# An antibody Fv against an archaeal DUF424 family protein

The target was a DUF424 family protein from a Candidatus Woesearchaeota archaeon.

Target sequence: MIVKEHRHPDGKIVLAVCDSDLVGKKFEEGDKQLNLASSFYKGSEQEDLTVGDMMRNSDSVSIVGPKAIQLGLNEGIIEQESILTIAGIPYATTPLEKDI

Starting Fv, numbered sequentially along each chain: VH: QVQLVQSGAEVKKPGASVKVSCKASGYTFTDVPIHWVRQAPGQGLEWMGTIDPSNGVTNYAQKFQGRVSMTRDTSTSTVYMELSSLRYEDTAVYYCARRYKFVGFPPDYPGFYILAYWGQGTLVTVSS VL: QSVLTQPASVSGSPGQSITISCTGTSSNIGYHDSVSWYQQHPGKAPKLMIYEVSERPSGVSSRFSGSKSGNTASLTISGLQAEDEADYYCFSETDSGGFVFGGGTKLTVL

Predicted complex (target, then binder):
Amino acid sequence: MIVKEHRHPDGKIVLAVCDSDLVGKKFEEGDKQLNLASSFYKGSEQEDLTVGDMMRNSDSVSIVGPKAIQLGLNEGIIEQESILTIAGIPYATTPLEKDI
Amino acid sequence: QVQLVQSGAEVKKPGASVKVSCKASGYTFTDVPIHWVRQAPGQGLEWMGTIDPSNGVTNYAQKFQGRVSMTRDTSTSTVYMELSSLRYEDTAVYYCARRYKFVGFPPDYPGFYILAYWGQGTLVTVSS
Amino acid sequence: QSVLTQPASVSGSPGQSITISCTGTSSNIGYHDSVSWYQQHPGKAPKLMIYEVSERPSGVSSRFSGSKSGNTASLTISGLQAEDEADYYCFSETDSGGFVFGGGTKLTVL
């Protein structure tokens, strides 16, 4: 999987995780865009075990693709009900904000 | 198709107010903020502020604090920009614009505040 | 207070490459990878050419590219064509939650 760590000025860590075969692609549905060509997803290849460790050590994770989503589910980082789709591509983000 | 259609040109006197409308169509109005940008004749672009149509929360450029008011009407999918105490230097074309709706990013991820869709512009002329 | 500095004008011949710079501070250009570039022909609304420093919207020619190093962003136009003659603006988020445009650059194609 391709992963990239993003550090915010306040010290928060956001992890971008994407299936390797999806990086560099764009998907559109209506006025929504999933842009995997964005620098946000331009990371490096890492093995699943390493990605799992990185997810657990991050403050939030953005996860795209069926393999990345399955890893997020297995790690308990995301829940099934938080998974959305665009043009058939599953994606999710953490932390999830529930209705207030 | 995303469209932003603005109200027509206006002529105002110094000290008056102007209210420009921007009607959105082709998307869910409350999903993305609307920005206002102006351009004086022969001059560059100037960011004025934003409004979030979902809750009406605004963020104004410091230069316009106290003179600008941005509002929305969700029943008509329309945002408004009102500029008060008009001066000659407020003569400009006023644009509304919005970003793409990006998915797959954290809600607080910076860097996607771009102006992908623009209204046609509204000329406001301040003259006596 | 942050003003993004662009050259007032640049020029090039058809087929050449040119670069337009946009220099700010750590409070804007250096804050995040949020820089976008807009092309404006006379009498028309601005058109988005580059976003997120280096991303091209659908339908924008690959002759347009963007980059950033520290507090300076750059727009490069290769293979200059007559229709590239326009005004170009950079745009950035600030660390105070606002946004700023650069002063603009007039590109002349000889």
């Amino acid at each position: 999987m391709i992963v990239k760590e993003h550090r915010h000025p306040d010290g928060k860590i956001v992890l971008a995780v994407c299936d390797s075969d999806l990086v560099g692609k764009k998907f559109e549905e209506g006025d929504k865009q999933l842009n995997l060509a964005s620098s946000f997803y331009k990371g490096s290849e890492q093995e699943d075990l390493t990605v799992g460790d990185m997810m657990r050590n991050s403050d939030s994770v953005s996860i795209v693709g069926p393999k990345a989503i399955q890893l997020g589910l297995n790690e308990g980082i995301i829940e099934q009900e938080s998974i959305l789709t665009i043009a058939g591509i599953p994606y999710a983000t953490t932390p999830l904000e529930k209705d207030i | 198709q995303v469209q932003l259609v603005q109200s027509g040109a206006e002529v105002k006197k110094p000290g008056a107010s102007v209210k420009v409308s921007c009607k959105a169509s082709g998307y869910t109005f409350t999903d993305v903020p609307i920005h206002w940008v102006r351009q004086a004749p022969g001059q560059g672009l100037e960011w004025m502020g934003t409004i979030d149509p979902s809750n009406g929360v605004t963020n104004y450029a410091q230069k316009f604090q106290g003179r600008v008011s941005m509002t929305r009407d969700t029943s008509t999918s329309t945002v408004y920009m009102e500029l008060s105490s008009l001066r000659y230097e407020d003569t400009a074309v006023y644009y509304c614009a919005r970003r793409y709706k990006f998915v797959g990013f954290p809600p607080d991820y910076p860097g996607f505040y771009i102006l992908a869709y623009w209204g046609q512009g509204t000329l406001v002329t301040v003259s006596s | 207070q942050s003003v993004l500095t662009q050259p007032a004008s640049v020029s090039g011949s058809p087929g050449q490459s040119i670069t337009i710079s946009c220099t700010g501070t750590s409070s804007n250009i250096g804050y995040h990878d949020s820089v976008s570039w807009y092309q404006q022909h006379p009498g028309k609304a601005p058109k988005l050419m580059i976003y997120e420093v280096s991303e091209r919207p659908s339908g924008v020619s690959s002759r347009f590219s963007g980059s950033k190093s520290g507090n300076t962003a750059s727009l490069t136009i290769s293979g200059l064509q007559a229709e590239d003659e326009a005004d170009y603006y950079c745009f950035s988020e600030t660390d105070s939650g606002g946004f700023v445009f650069g002063g603009g650059t007039k590109l002349t194609v000889l």

All structures and outcomes here were computed predictions, and none was confirmed by experiment.

## The middle of CDR-H3

The first design, VH Gly104Phe, reduced predicted binding. The glycine backbone had hydrogen-bonded to target Tyr41, whereas with phenylalanine the model could not place the antibody reliably. A large ring may not fit where the loop lies so close to the target.

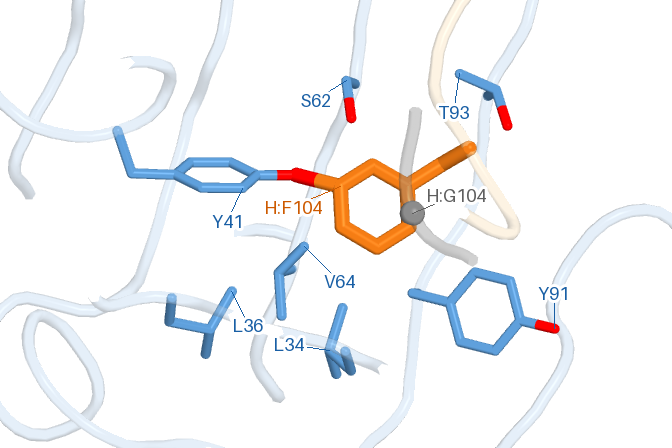
VH Gly104Phe near target Leu34, Tyr41 and Tyr91, with the old side chain gray, the new one orange and target residues blue. Dashes in these pictures mark polar contacts in a single prediction; the discussion ignores those that don't recur across predictions.

Combining VH Tyr27Asn, Val103Lys and Pro106Glu also made binding less likely, by the model. Tyr27 had only grazed target Asp31, but Val103 had nestled among target Lys32, Leu34, Ile86 and Tyr91, and Pro106 against target Val14 and Phe40. No dependable pose remained. Putting charges on these largely nonpolar surfaces was a plausible cause, though the substitutions were not tested separately.

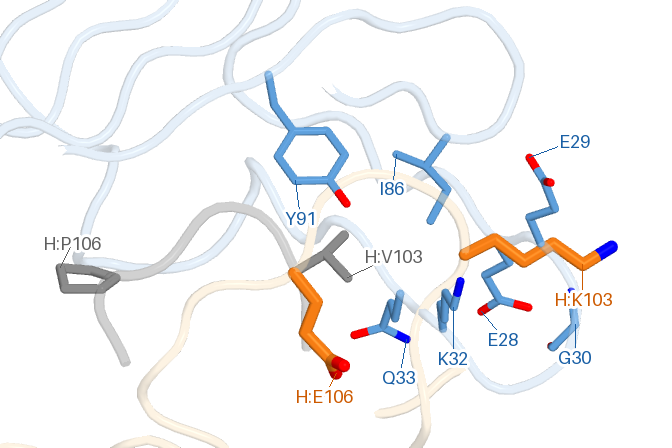
VH Val103Lys and Pro106Glu, laid onto the parent's pose, with target Lys32, Ile86 and Tyr91.

With VH Phe105Tyr, predicted binding was essentially unchanged. The ring still rested against target Phe40, and its new hydroxyl hydrogen-bonded to target Ser38. An exposed hydrogen bond often adds little, because it replaces one to water.

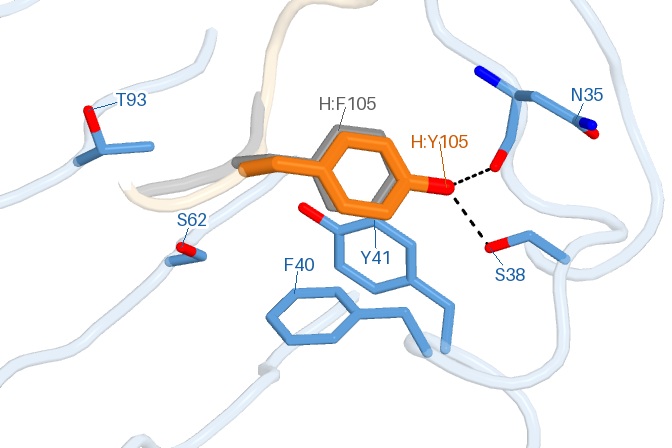
VH Phe105Tyr beside target Ser38 and Phe40.

VH Lys101Tyr and Val103Gln, together with VL Glu52Ser, reduced predicted binding and left the pose uncertain. Lys101 had sat near the like charge of target Lys32, and Glu52 in CDR-L2 had hydrogen-bonded to target Ser38. Any benefit from removing that repulsion may have been outweighed by a polar side chain at 103 or a shorter one at VL 52.

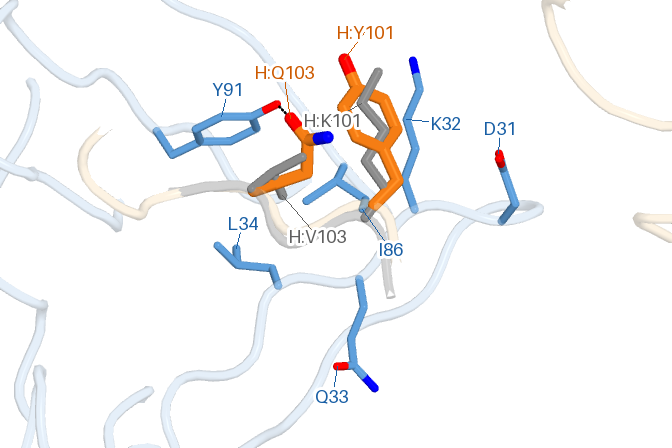
VH Val103Gln and Lys101Tyr near target Lys32, Leu34, Ile86 and Tyr91.

VH Gly104Asp was less likely to bind, by the model. No reliable pose replaced the one in which glycine had bonded to target Tyr41. Since aspartate and phenylalanine differ so much, the position probably needed glycine's small size or backbone freedom.

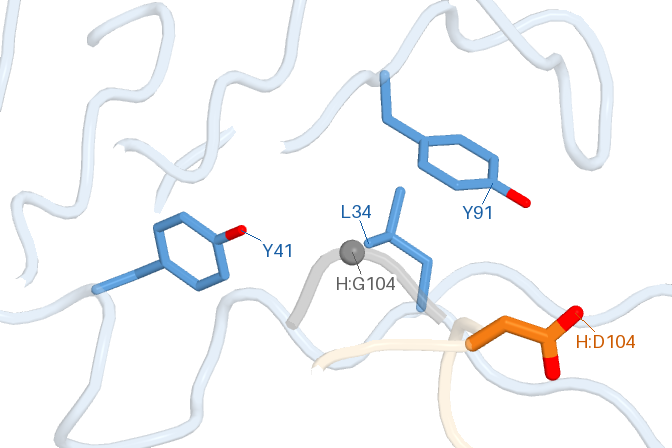
VH Gly104Asp, laid onto the parent's pose, near target Leu34, Tyr41 and Tyr91.

## Along the target's strand and helix

A design carrying VH Lys101Asp, VH Phe105Pro and VL Asp95Ser greatly improved predicted binding and became the parent sequence. Asp101 kept the backbone hydrogen bond to target Gln33 and replaced repulsion from target Lys32 with a salt bridge, although it lay near the like charge of target Asp31. Pro105 touched both Phe40 and Tyr41 in the target's helix and may have stiffened the loop. VL residue 95 made no lasting target contact in either form.

Nearby, the antibody's own VH Asp31 gained a salt bridge to target Lys32, VH Tyr100 met target Gln33, and the VH Gly104 backbone switched from target Tyr41 to Thr93. Hydrogen bonds from VL Tyr51 to target Gln33 and from VL Arg56 to target Lys26 were lost. The charge reversal was an appealing explanation, but no substitution could be credited alone.

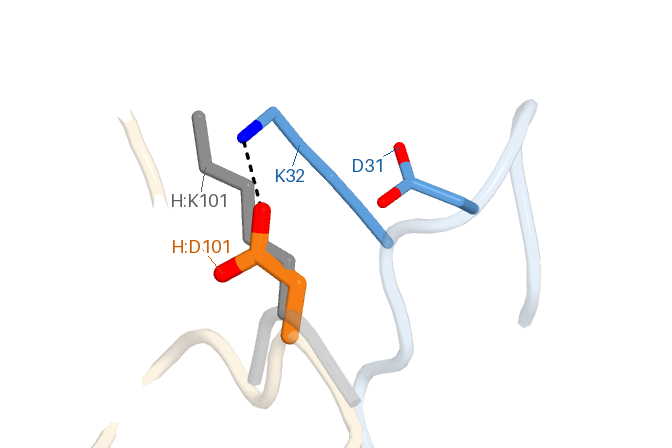
VH Lys101Asp beside target Asp31 and Lys32.

Predicted binding fell sharply with VH Pro106Tyr. Proline had fitted against target Val14, Phe40 and Thr93, and the variant had no trustworthy pose. Tyrosine probably crowded this site, released a useful bend in the loop, or both.

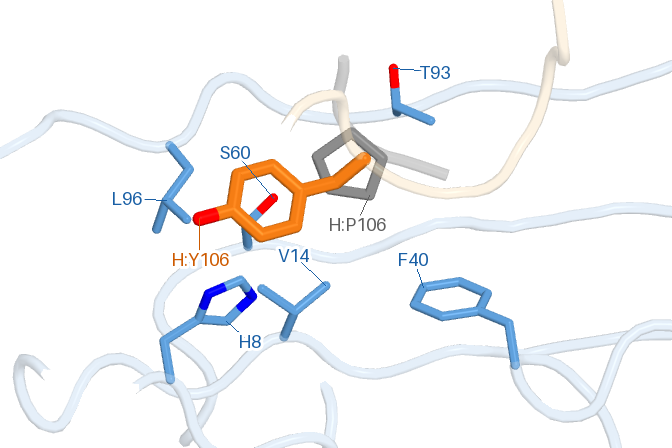
VH Pro106Tyr near target Val14, Phe40 and Thr93.

VH Tyr27His and Phe102Leu with VL Arg56Gln reduced predicted binding. His27 in CDR-H1 preserved the contact with target Asp31, and Gln56, like the arginine, only brushed target Lys26. Leu102 kept phenylalanine's contact with target Gln33 but no longer reached Asn35. The salt bridge from VH Asp31 to target Lys32 also disappeared, so several changes could have contributed.

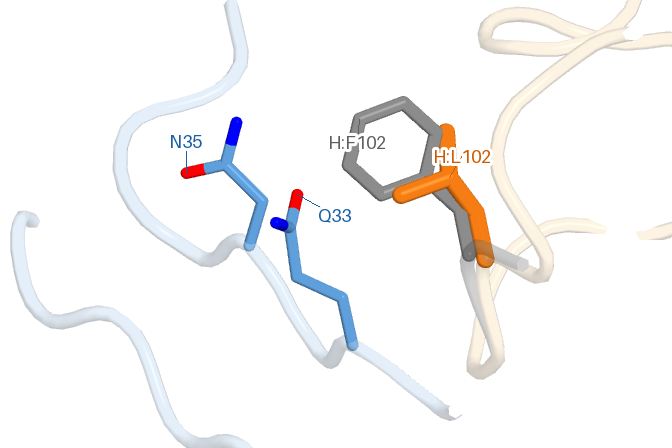
VH Phe102Leu beside target Gln33 and Asn35.

## The flanks of CDR-H3

By the model, VH Ile114Leu was more likely to bind, and it was carried forward in the parent sequence. Neither side chain touched the target consistently, so the contacts did not explain the gain. An indirect effect on the loop's shape was possible.

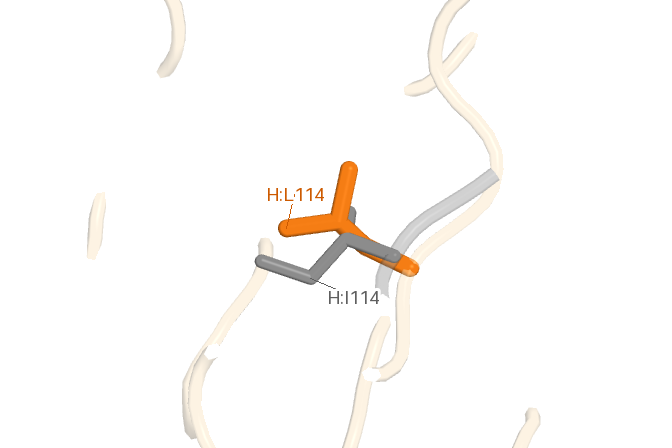
VH Ile114Leu, with no target residue close enough to be drawn.

VH Tyr100Phe left predicted binding about the same, and the parent sequence kept tyrosine. Either ring lay against target Gln33, suggesting that the hydroxyl was dispensable. VL Tyr51 lost its hydrogen bond to target Asn35 without evident cost.

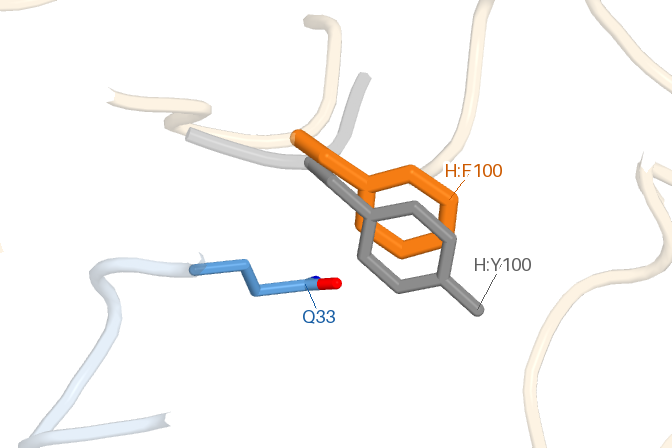
VH Tyr100Phe beside target Gln33.

VH Tyr109Lys brought a large reduction in predicted binding. Tyrosine had leaned on target Phe40 while hydrogen-bonding to that residue's backbone and to target Ser38, whereas lysine held no stable contact. A flexible, charged chain apparently could not replace a ring bearing a well-placed hydroxyl. Contacts also rearranged around target Asp31 and Gln33, and VH Asp31 lost its salt bridge to target Lys32.

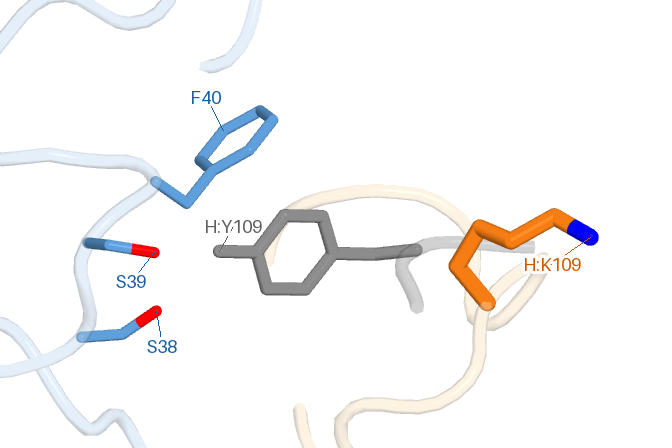
VH Tyr109Lys near target Ser38, Ser39 and Phe40.

## Facing target Gln33, Asn35 and Phe40

Together, VH Asp101Gly, Phe102Ile and Pro105Arg made binding much less likely, by the model. Gly101 retained the backbone bond to target Gln33 but could not form the salt bridge to Lys32. Ile102 scarcely reached target Gln33 and lost Asn35. Arg105 stayed against target Phe40 and bonded to Ser38, but gave up Tyr41. The pose shifted, and the cost could not be divided among the substitutions.

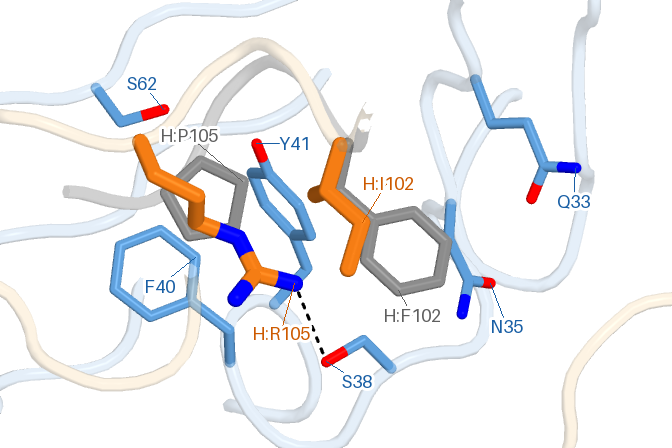
VH Pro105Arg and Phe102Ile near target Gln33, Asn35, Ser38, Phe40 and Tyr41.

On its own, VH Phe102Leu reduced predicted binding. Leucine again touched target Gln33 without reaching Asn35, and VH Tyr109 lost its hydrogen bond to the target Phe40 backbone. This substitution could therefore have accounted for the earlier decline when it accompanied VH Tyr27His and VL Arg56Gln. The broad phenyl ring seemed better able to span both target side chains.

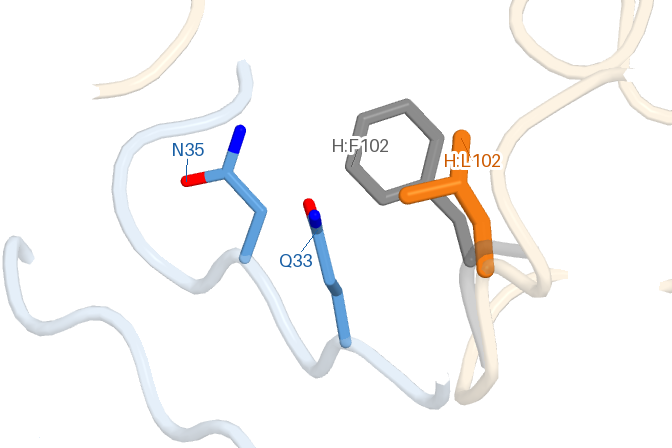
VH Phe102Leu as a single substitution, beside target Gln33 and Asn35.

For VH Pro105Glu, predicted binding was greatly reduced. Glutamate kept the contacts with target Phe40 and Tyr41 and added a hydrogen bond to Ser38, while VL Glu55 gained a salt bridge to target Lys26. However, VH Pro106 left target Val14, and the VH Gly104 backbone returned from target Thr93 to Tyr41. Proline may have held its neighbors in place, and a charge probably suited this aromatic surface poorly.

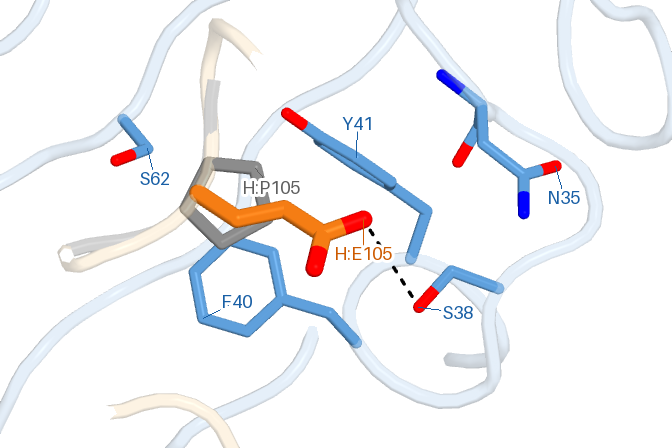
VH Pro105Glu near target Ser38, Phe40 and Tyr41.

The combination of VH Tyr100Gly, Phe102Tyr and Asp108Arg was far less likely to bind, by the model, and yielded no credible pose. Both original rings had touched target Gln33, while Asp108 had only skimmed target His8. Losing the ring at 100 might have loosened the loop, but the added hydroxyl or the reversed charge could also have been responsible.

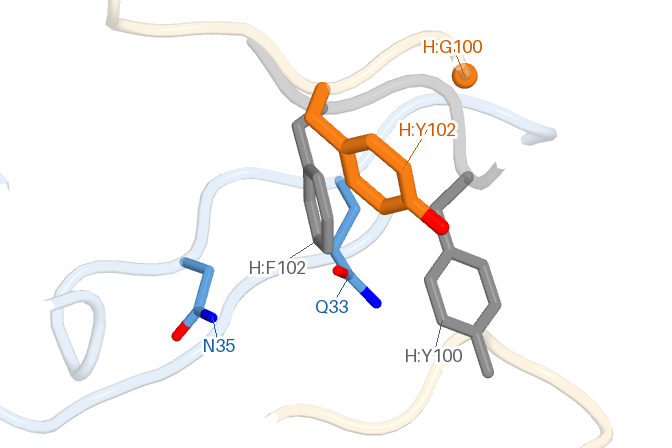
VH Phe102Tyr and Tyr100Gly near target Gln33 and Asn35.

## The patch around target Leu34, Ile86 and Tyr91

VH Val103Pro greatly reduced predicted binding, and the model could not settle on a complex. Valine had filled this patch while pairing its backbone with target Gln33. Proline lacks an amide hydrogen and bends the chain, so it probably disrupted that pairing despite being small and nonpolar.

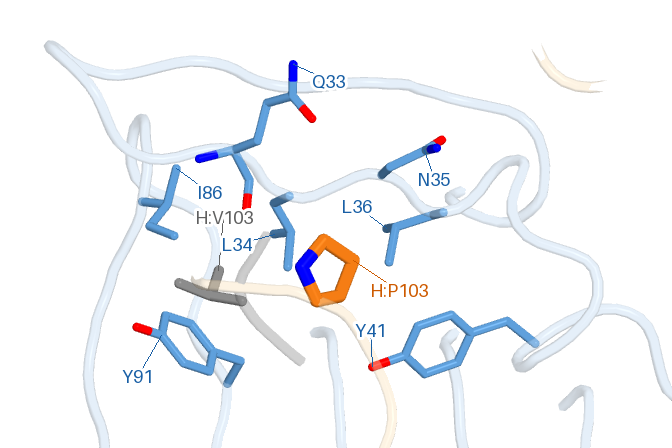
VH Val103Pro near target Gln33, Leu34, Ile86 and Tyr91.

With VH Val103Tyr, VH Asp108Gln and VL Glu52Ala, predicted binding dropped steeply and the pose was again uncertain. Tyrosine may have been too large for valine's site, and alanine could not reproduce the hydrogen bonds from Glu52 to target Ser38 and the Ser39 backbone. Asp108 had made only a glancing contact with target His8. The individual effects remained unresolved.

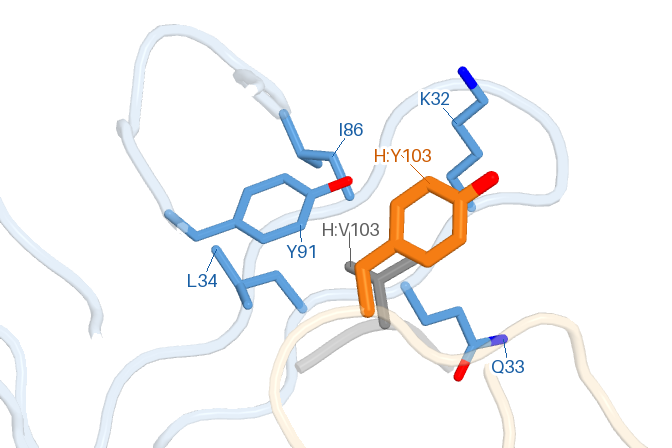
VH Val103Tyr near target Lys32, Leu34, Ile86 and Tyr91.

## What the predictions favor

The best design carried VH Lys101Asp, Phe105Pro and Ile114Leu with VL Asp95Ser. It had a confidently modelled interface, and its predicted binding was greatly improved over the starting Fv.

Final sequence: VH: QVQLVQSGAEVKKPGASVKVSCKASGYTFTDVPIHWVRQAPGQGLEWMGTIDPSNGVTNYAQKFQGRVSMTRDTSTSTVYMELSSLRYEDTAVYYCARRYDFVGPPPDYPGFYLLAYWGQGTLVTVSS VL: QSVLTQPASVSGSPGQSITISCTGTSSNIGYHDSVSWYQQHPGKAPKLMIYEVSERPSGVSSRFSGSKSGNTASLTISGLQAEDEADYYCFSETSSGGFVFGGGTKLTVL

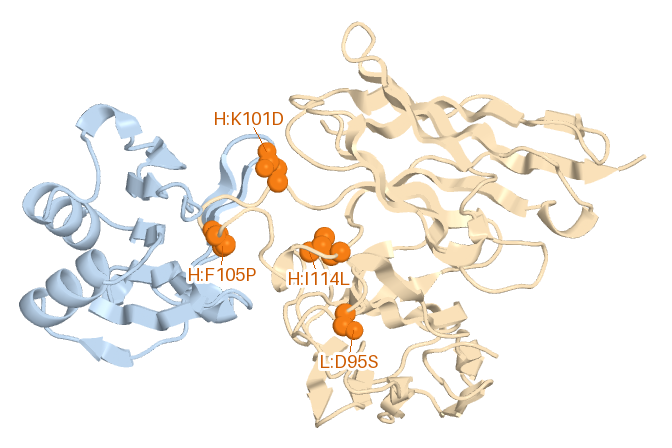
The final complex, with the target pale blue, the Fv pale orange and side chains that differ from the start as orange spheres.

The predictions favored an interface carried mainly by CDR-H3. Along the target's strand, they favored backbone pairing with Gln33, acidic partners for Lys32 at VH 31 and 101, and phenylalanine at VH 102 across Gln33 and Asn35. Either phenylalanine or tyrosine served at VH 100. The patch of target Leu34, Ile86 and Tyr91 suited the compact, nonpolar VH Val103, followed by Gly104, whose backbone bonded to target Ser62 and Thr93.

Around target Phe40, the favored residues were prolines at VH 105 and 106 and tyrosine at VH 109, with VL Glu52 bonding to target Ser38 and Ser39. Leucine was preferred to isoleucine at VH 114, for reasons the contacts did not reveal. Support for VH Asp101 and VL Glu52 came only from combined substitutions, and VH Asp31 was never varied.

The predictions argued against proline at VH 103, bulky or acidic side chains at 104, tyrosine at 106, and charges facing target Phe40. Lysine, glutamine and tyrosine at VH 103 also fared poorly, though only in combinations. An added hydrogen bond to target Ser38 was no guarantee of better predicted binding.